A helical groove on FliT and the side chains that fill it: computed single and paired swaps in a 73-residue minibinder

The site treated here poses a mixed chemical problem. Its floor is greasy, built from leucine, isoleucine, valine and phenylalanine side chains on neighbouring helices, but its rim carries arginines, glutamates and glutamines, and a nearby loop exposes backbone groups that can hydrogen-bond. A binder has to bury nonpolar side chains in the floor without stranding charge there, and still satisfy the polar edge. The target is the flagellar protein FliT from Gammaproteobacteria, known as an export chaperone for the filament cap protein. All structures here are models, and whether a swap helps or hurts binding is likewise a computed prediction that no experiment has confirmed.

Target sequence, FliT: MAPTTDSAPIAAADDHERAARRLLELTREMLDLGHVGDWVLFAQREEERQALSRTIFATPVPRTAAPLVADCIRRVLDLDQELITLAEAHRDQASRAMRDAQRGRQAANAYRRFSR
Starting binder sequence: MSERDFYLYFWLKQLIVRILAFRQAKKQGVPMSRESYEEMKSELEEIKEETEDEEIKEEAEAAIKLLEKVYKA

Structure prediction before any mutation:
Amino acid sequence: MAPTTDSAPIAAADDHERAARRLLELTREMLDLGHVGDWVLFAQREEERQALSRTIFATPVPRTAAPLVADCIRRVLDLDQELITLAEAHRDQASRAMRDAQRGRQAANAYRRFSR
Amino acid sequence: MSERDFYLYFWLKQLIVRILAFRQAKKQGVPMSRESYEEMKSELEEIKEETEDEEIKEEAEAAIKLLEKVYKA
């Protein structure tokens, strides 16, 4: 049978560090989704992020992982302030206006080039 | 701020982001499920009861009110 070892604290530290890095990555992905106004997918990623956070906080963070986890969490908190601002700025906005502006810009650029 | 209150504050901020995301998603045709509502409310009540920080408690209470408005609207 495979031997049982007492290296669970080291394995737990690696798991906490990996989860914290993934949490930061998810938060960055959510910022991208907020910028393009895909709030349905944003909410799905937030749900995934919430589940990951539960995993991190289900057990005490090992001392060896604590500096990295704390750093990731502080960066996530900074990004969360940006997410809140973005979500409030995008309330009631229609992405239709952005698409119409892009089409108008393309037409104006074509006429400008031709008329030179 | 204690290490416990730091984690509660972090958790609270994530819940606020989630509530706002549901508000925006509802405008795009995806309402908040009853299951999501009950889960978030339970977590906010837990934060409110466990925190020793008065500002965190006040923010959790405000977040509960926001959640109710988003779910019912």
């Amino acid at each position: 049978m495979a031997p049982t070892t007492d290296s669970a604290p080291i394995a737990a530290a690696d798991d906490h560090e990996r989860a914290a890095r993934r949490l930061l990555e998810l938060t960055r992905e959510m910022l991208d989704l907020g910028h393009v106004g895909d709030w349905v997918l944003f909410a799905q990623r937030e749900e995934e992020r919430q589940a990951l956070s539960r995993t991190i906080f289900a057990t005490p963070v090992p001392r060896t992982a604590a500096p990295l986890v704390a750093d990731c969490i502080r960066r996530v908190l900074d990004l969360d302030q940006e997410l809140i601002t973005l979500a409030e700025a995008h309330r009631d906005q229609a992405s239709r206006a952005m698409r119409d502006a892009q089409r108008g810009r393309q037409a104006a650029n074509a006429y400008r080039r031709f008329s030179r | 701020m204690s290490e416990r209150d730091f984690y509660l504050y972090f958790w609270l901020k994530q819940l606020i982001v989630r509530i706002l995301a549901f508000r925006q998603a509802k405008k795009q045709g995806v309402p908040m499920s009853r299951e999501s509502y009950e889960e978030m409310k339970s977590e906010l009540e837990e934060i409110k009861e466990e925190t020793e920080d008065e500002e965190i408690k006040e923010e959790a209470e405000a977040a509960i009110k926001l959640l109710e408005k988003v779910y019912k609207a």

The starting binder, which serves as the first template, meets the target mostly through its first helix. Binder F6, Y9, F10 and K13 lie against target L77, with F6 and F10 also on I73; binder V17, L20 and A21 continue along the groove; and Q24, A25 and Q28 reach the loop around target W39 and V40. On the second helix, binder E39 and E43 form salt bridges with target R54. Each design below is compared with the template of the moment, which is replaced only when a design is predicted to bind better.

The first design carries one swap, V to A at position 17, in the middle of the first helix. In the template, V17 sits against target F42, D80, L83 and I84. The swap is predicted to diminish binding greatly, and the template stays. The model no longer settles on a confident placement for A17, so no new contacts can be read. Alanine is smaller than valine, and the likely reason is that it leaves nonpolar space unfilled.

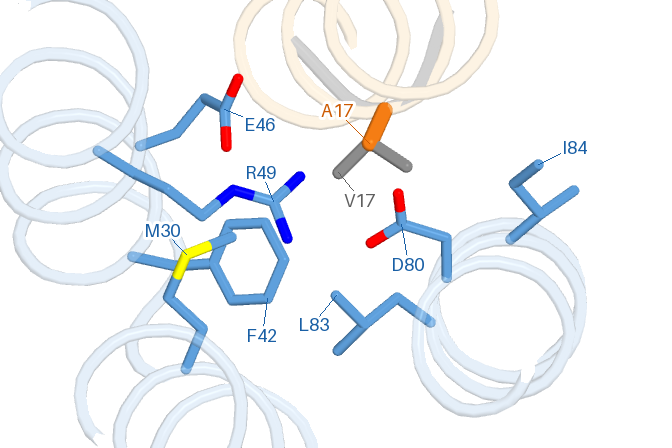
V to A at position 17, with the old side chain in gray, the new one in orange and target residues, including F42, D80, L83 and I84, in blue. Throughout, dashed lines are the polar contacts of just the one model drawn; the text follows the consensus of the predictions, so the two can differ.

Next comes Y to E at position 9, nearer the start of the same helix, where the tyrosine rests on target L77. This design is expected to be a weaker binder, so the template is kept. E9 has no lasting contact with the target. A charged carboxylate is a poor partner for a leucine, which probably accounts for the loss.

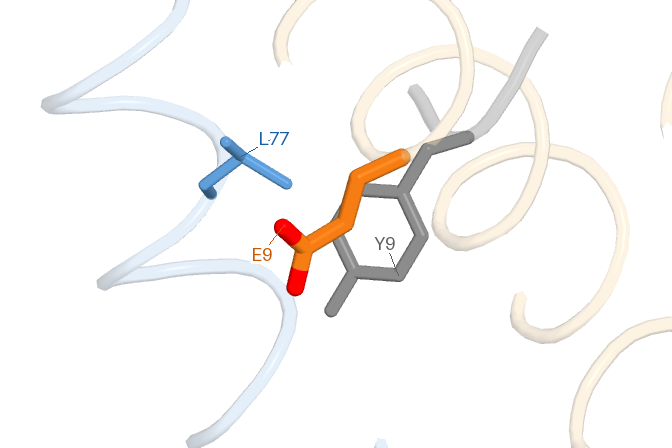
Y to E at position 9, shown with target L77.

Position 21 then changes from A to L. The alanine lies one helical turn beyond V17 and touches target F42 and A43. Computed binding goes down, and the template is unchanged. L21 keeps F42, gives up A43 and reaches E46, while the whole pose shifts: binder V17 leaves F42, Q24 leaves W39, and Q28 loses its hydrogen bond to the backbone of G37. New contacts from binder F6 to A70 and R74, and from K27 to R91, do not make up for this in the prediction. The larger side chain may simply be too bulky for this spot.

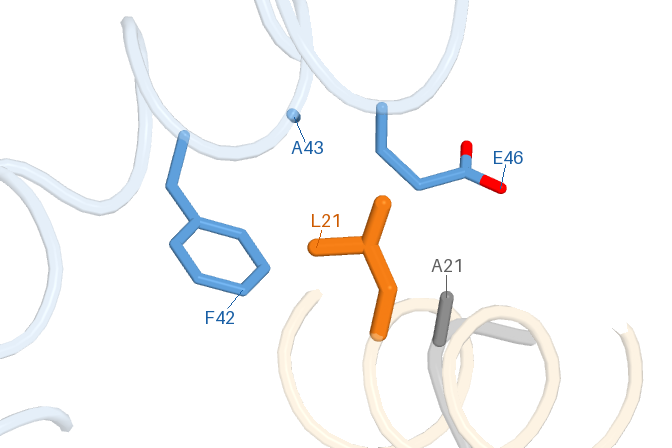
A to L at position 21, shown with target F42, A43 and E46.

At position 24, Q is exchanged for R. The glutamine lies toward the end of the first helix and packs against target W39. The swap is predicted to boost binding, and the design becomes the template. R24 keeps its contact with W39 and adds a side-chain hydrogen bond to the backbone of target A87. Arginine is longer than glutamine, which plausibly lets one residue serve both partners.

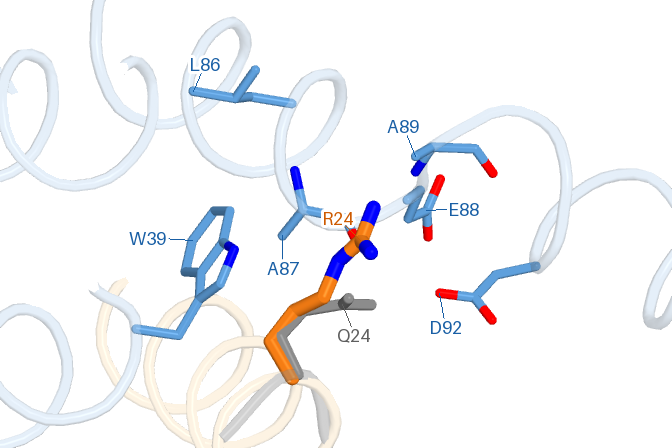
Q to R at position 24, shown with target residues including W39, A87 and E88.

The following design swaps F for Y at position 22. In the template, F22 makes no steady contact with the target. Binding is predicted to be about the same, so the template stands. Y22 does gain a hydrogen bond to target E47, made possible by its hydroxyl group, but at this exposed rim the gain may be largely offset by the cost of giving up water.

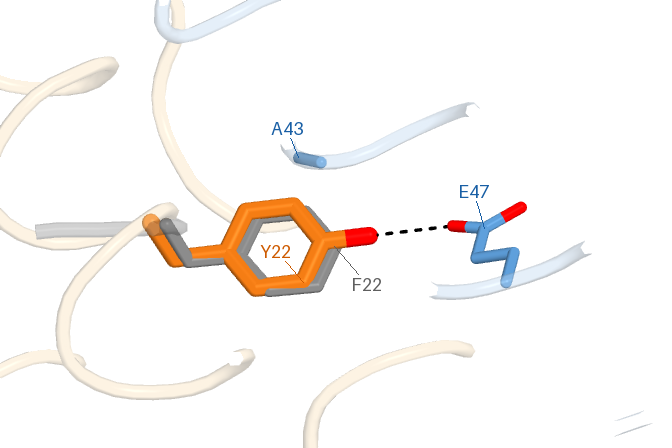
F to Y at position 22, shown with target A43 and E47.

Two swaps are then made together: Y to V at position 7, and V to L at position 30. Y7 rests on target F57 from the first helix, while V30, in the loop after that helix, rests on target V40. The pair is expected to help, and it is carried into the template. V7 still touches F57 and L30 still touches V40, while the side chain of binder Q28 adds a hydrogen bond to the backbone of V40. Both new residues are nonpolar, as suits their neighbours, but the design cannot say which of them matters more.

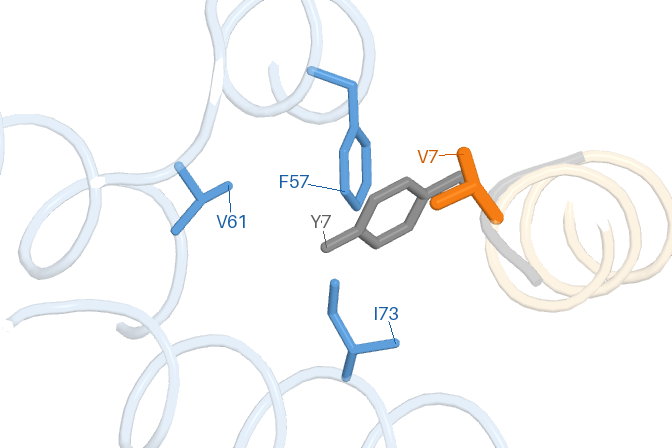
Y to V at position 7, shown with target F57, V61 and I73.

Another pair follows: V to Y at position 7, which restores the starting residue there, and F to Y at position 22. V7 touches target F57, and F22 again has no steady partner. Computed binding barely moves, and the template remains. Y7 lies on F57 as V7 did, and Y22 again hydrogen-bonds to target E47, while binder F10 loses its contact with L23. Target F57 seems to accept either an aromatic or a smaller nonpolar neighbour.

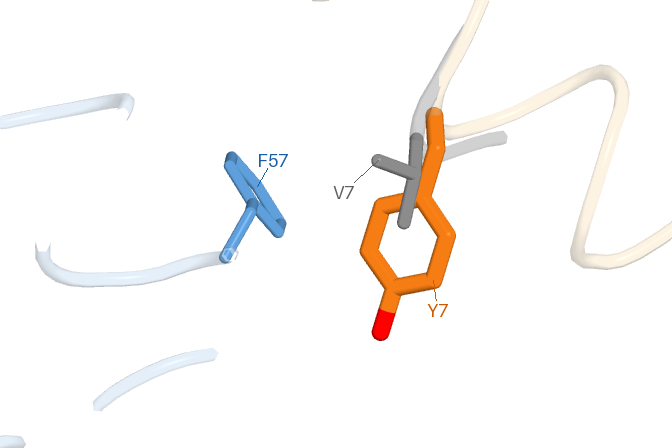
V to Y at position 7, shown with target F57.

The next design joins K to H at position 13 with L to Y at position 20. K13 lies along target L77, and L20 packs on target I84, A87 and E88. The design is expected to be a weaker binder and is set aside. H13 only grazes I84 and D100. Y20 holds I84 and gains a hydrogen bond to E88 but loses A87, and binder I16 comes away from I84. A new salt bridge from binder R18 to target E47 does not rescue the prediction. Nonpolar contact is lost around both positions, which may be the cause, though the two swaps cannot be separated.

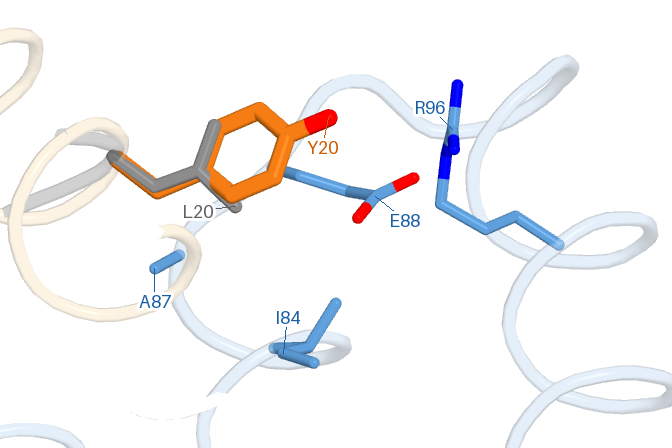
L to Y at position 20, shown with target I84, A87, E88 and R96.

Position 15 is changed from L to Y. The leucine, on the first helix, makes only slight contact with target Q50. This swap is predicted to boost binding, and the template takes it up. Y15 now packs properly against Q50. Around it, binder F10 and W11 reach S53, and W11 also reaches R54, while F10 leaves V76 and binder E43 loses its salt bridge with R54. A larger aromatic side chain offers more surface to this polar rim, which is a reasonable explanation for the gain.

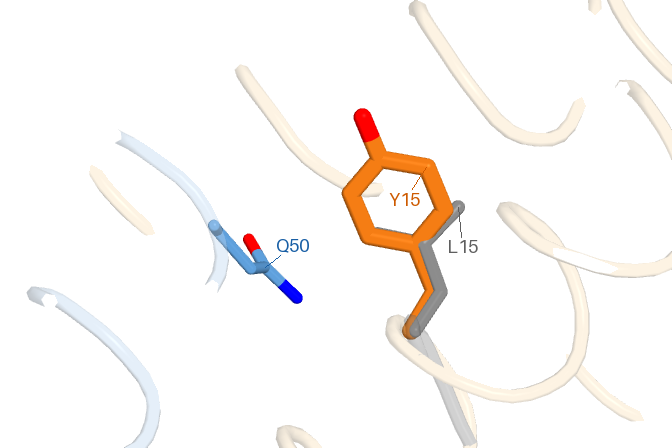
L to Y at position 15, shown with target Q50.

A double design then places L at position 6 in place of F, and Q at position 10 in place of F. In the template, F6 sits on target I73, and F10 is surrounded by target L23, S53, F57 and I73. Binding is predicted to drop sharply, and the template holds. L6 touches A70, I73 and R74, but Q10 keeps only I73 and adds L77, losing L23, S53 and F57. Hydrogen bonds from binder Q14 to R49 and from R18 to Q50 vanish too. A polar amide in a greasy pocket is the likelier burden, although this design alone does not isolate it.

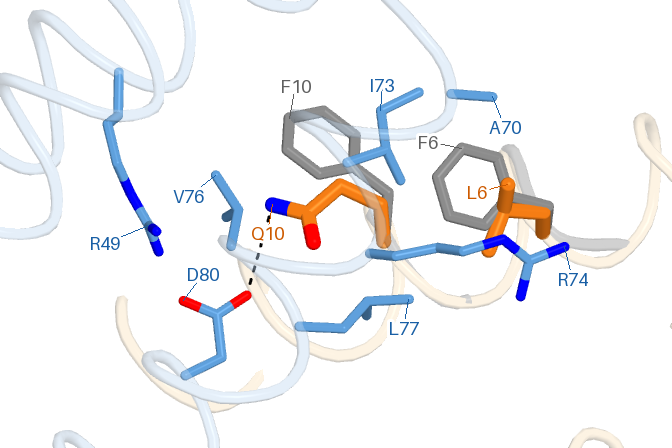
F to Q at position 10 and F to L at position 6, shown with target residues including I73, V76 and L77.

Position 6 is taken up alone, with F swapped for W; the phenylalanine packs on target I73. The outcome is predicted to be much the same, and the template does not change. W6 spreads over A70, I73 and L77, and elsewhere binder Q14 touches Q50 and V17 touches E46. The broader contact brings no computed gain, and the contacts do not explain why.

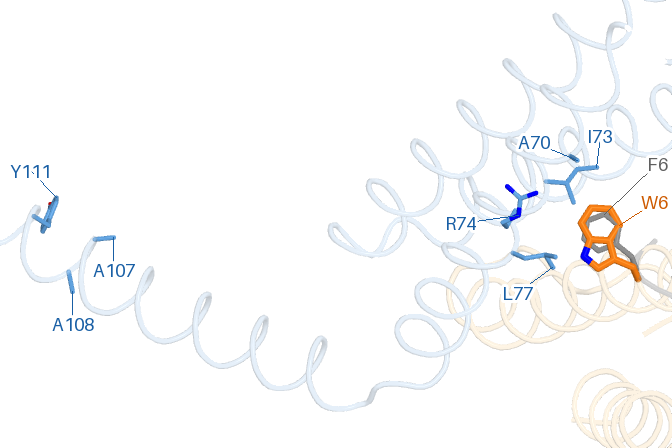
F to W at position 6, shown with target residues including A70, I73 and L77.

V to Y at position 7 is now tried by itself, with V7 resting on target F57. Predicted binding is again roughly level, so the template keeps its valine. Y7 touches F57 and also I73, and binder Q14 picks up Q50. As before, either side chain appears to suit this nonpolar patch.

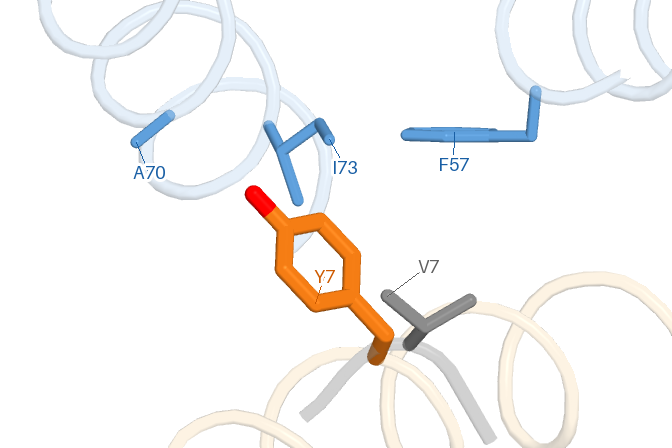
V to Y at position 7, shown with target F57, A70 and I73.

The next pair is F to L at position 6 and Q to E at position 14. F6 packs on target I73. Q14 packs on target R49, its side chain hydrogen-bonds to R49 and S53, and its backbone hydrogen-bonds to Q50. No real change in binding is expected, and the template stays. L6 loses steady contact with the target. E14 forms a salt bridge with R49 and keeps the hydrogen bonds to S53 and Q50, but its charge sits near that of target E46. Attraction to one neighbour and repulsion from the other may roughly cancel.

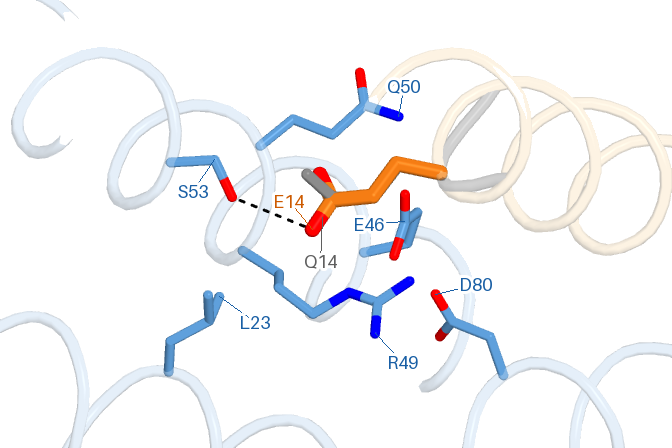
Q to E at position 14, shown with target residues including E46, R49, Q50 and S53.

At position 3, near the start of the first helix, E is swapped for A. E3 has no steady contact with the target. The design is predicted to bind about as well as the template, which is retained. A3 makes no steady contact either, and the only gain is binder V17 touching E46. A residue that does not meet the target has little direct influence on the interface.

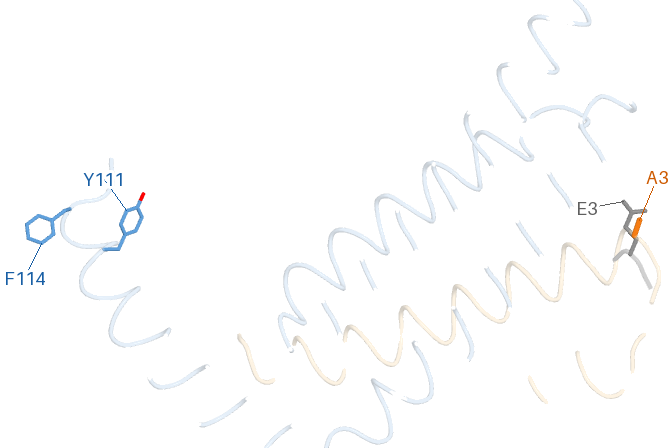
E to A at position 3, shown with target Y111 and F114.

Position 55, on the third helix, changes from E to Y. The glutamate is out of steady contact with the target. Computed binding stays level, and so does the template. Y55 just brushes target R99, probably too little contact to matter.

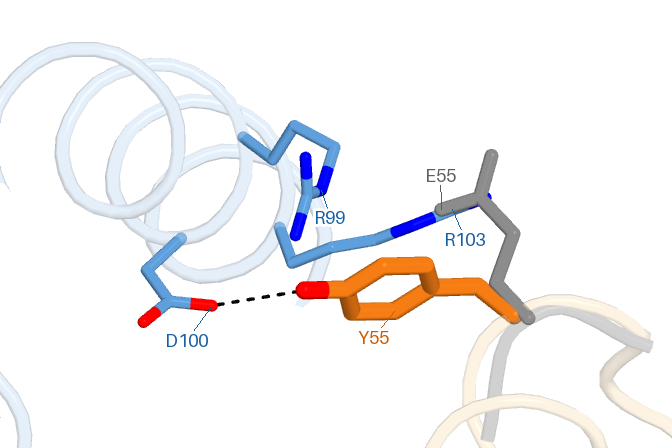
E to Y at position 55, shown with target R99, D100 and R103.

A further pair combines F to L at position 6 with R to M at position 18. F6 packs on target I73, while R18 packs on target E46 and hydrogen-bonds to Q50. Binding is expected to be nearly unchanged, and the template is not replaced. L6 only skims R74 and L77. M18 gives up the hydrogen bond but lies across E46, E47 and Q50, and binder Q14, V17 and F22 gain contacts with Q50, E46 and A43 respectively. Wider packing may compensate for the lost polarity.

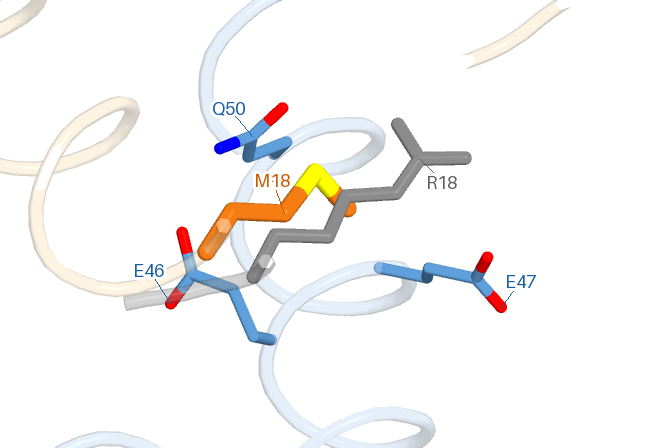
R to M at position 18, shown with target E46, E47 and Q50.

The template at this point is the best design overall. It differs from the starting binder by Y to V at 7, L to Y at 15, Q to R at 24 and V to L at 30, and is predicted to bind far better than the start.

Final binder sequence: MSERDFVLYFWLKQYIVRILAFRRAKKQGLPMSRESYEEMKSELEEIKEETEDEEIKEEAEAAIKLLEKVYKA

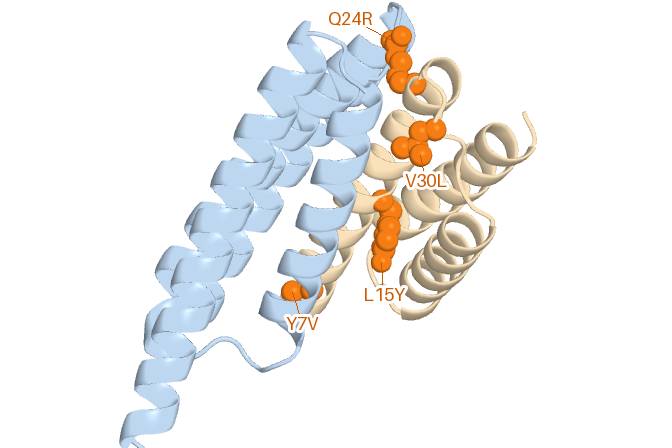
The whole final complex, with the target in pale blue, the binder in pale orange and the side chains that differ from the start as orange spheres.

Taken together, the predictions favor a binder whose first helix fills the groove with nonpolar side chains of fitted size. Position 17 wants valine rather than the smaller alanine, against target F42, L83 and I84. Position 21 wants to stay small, since leucine there disturbs the pose. Position 9 should meet target L77 without an acidic group. Position 10 probably needs its aromatic ring: glutamine appears only alongside leucine at 6, but that leucine is tolerated in two other pairs. Leucine at 20 and lysine at 13 are best kept, though they were changed only together.

At the polar edge, the predictions favor arginine at 24, which joins target W39 to the backbone of A87, and tyrosine at 15 against Q50. Leucine at 30 is a sensible choice beside V40; its benefit was seen only together with valine at 7, and returning 7 to tyrosine later costs nothing noticeable. Positions 6, 7, 14 and 18 tolerate the changes tried, with the caveat that those at 14 and 18 came paired with leucine at 6. Positions 3, 22 and 55 offer little to gain from the swaps tested. The main things to avoid are acid or amide groups facing the greasy floor, gaps left by undersized residues, and bulk where the helix runs close to the target.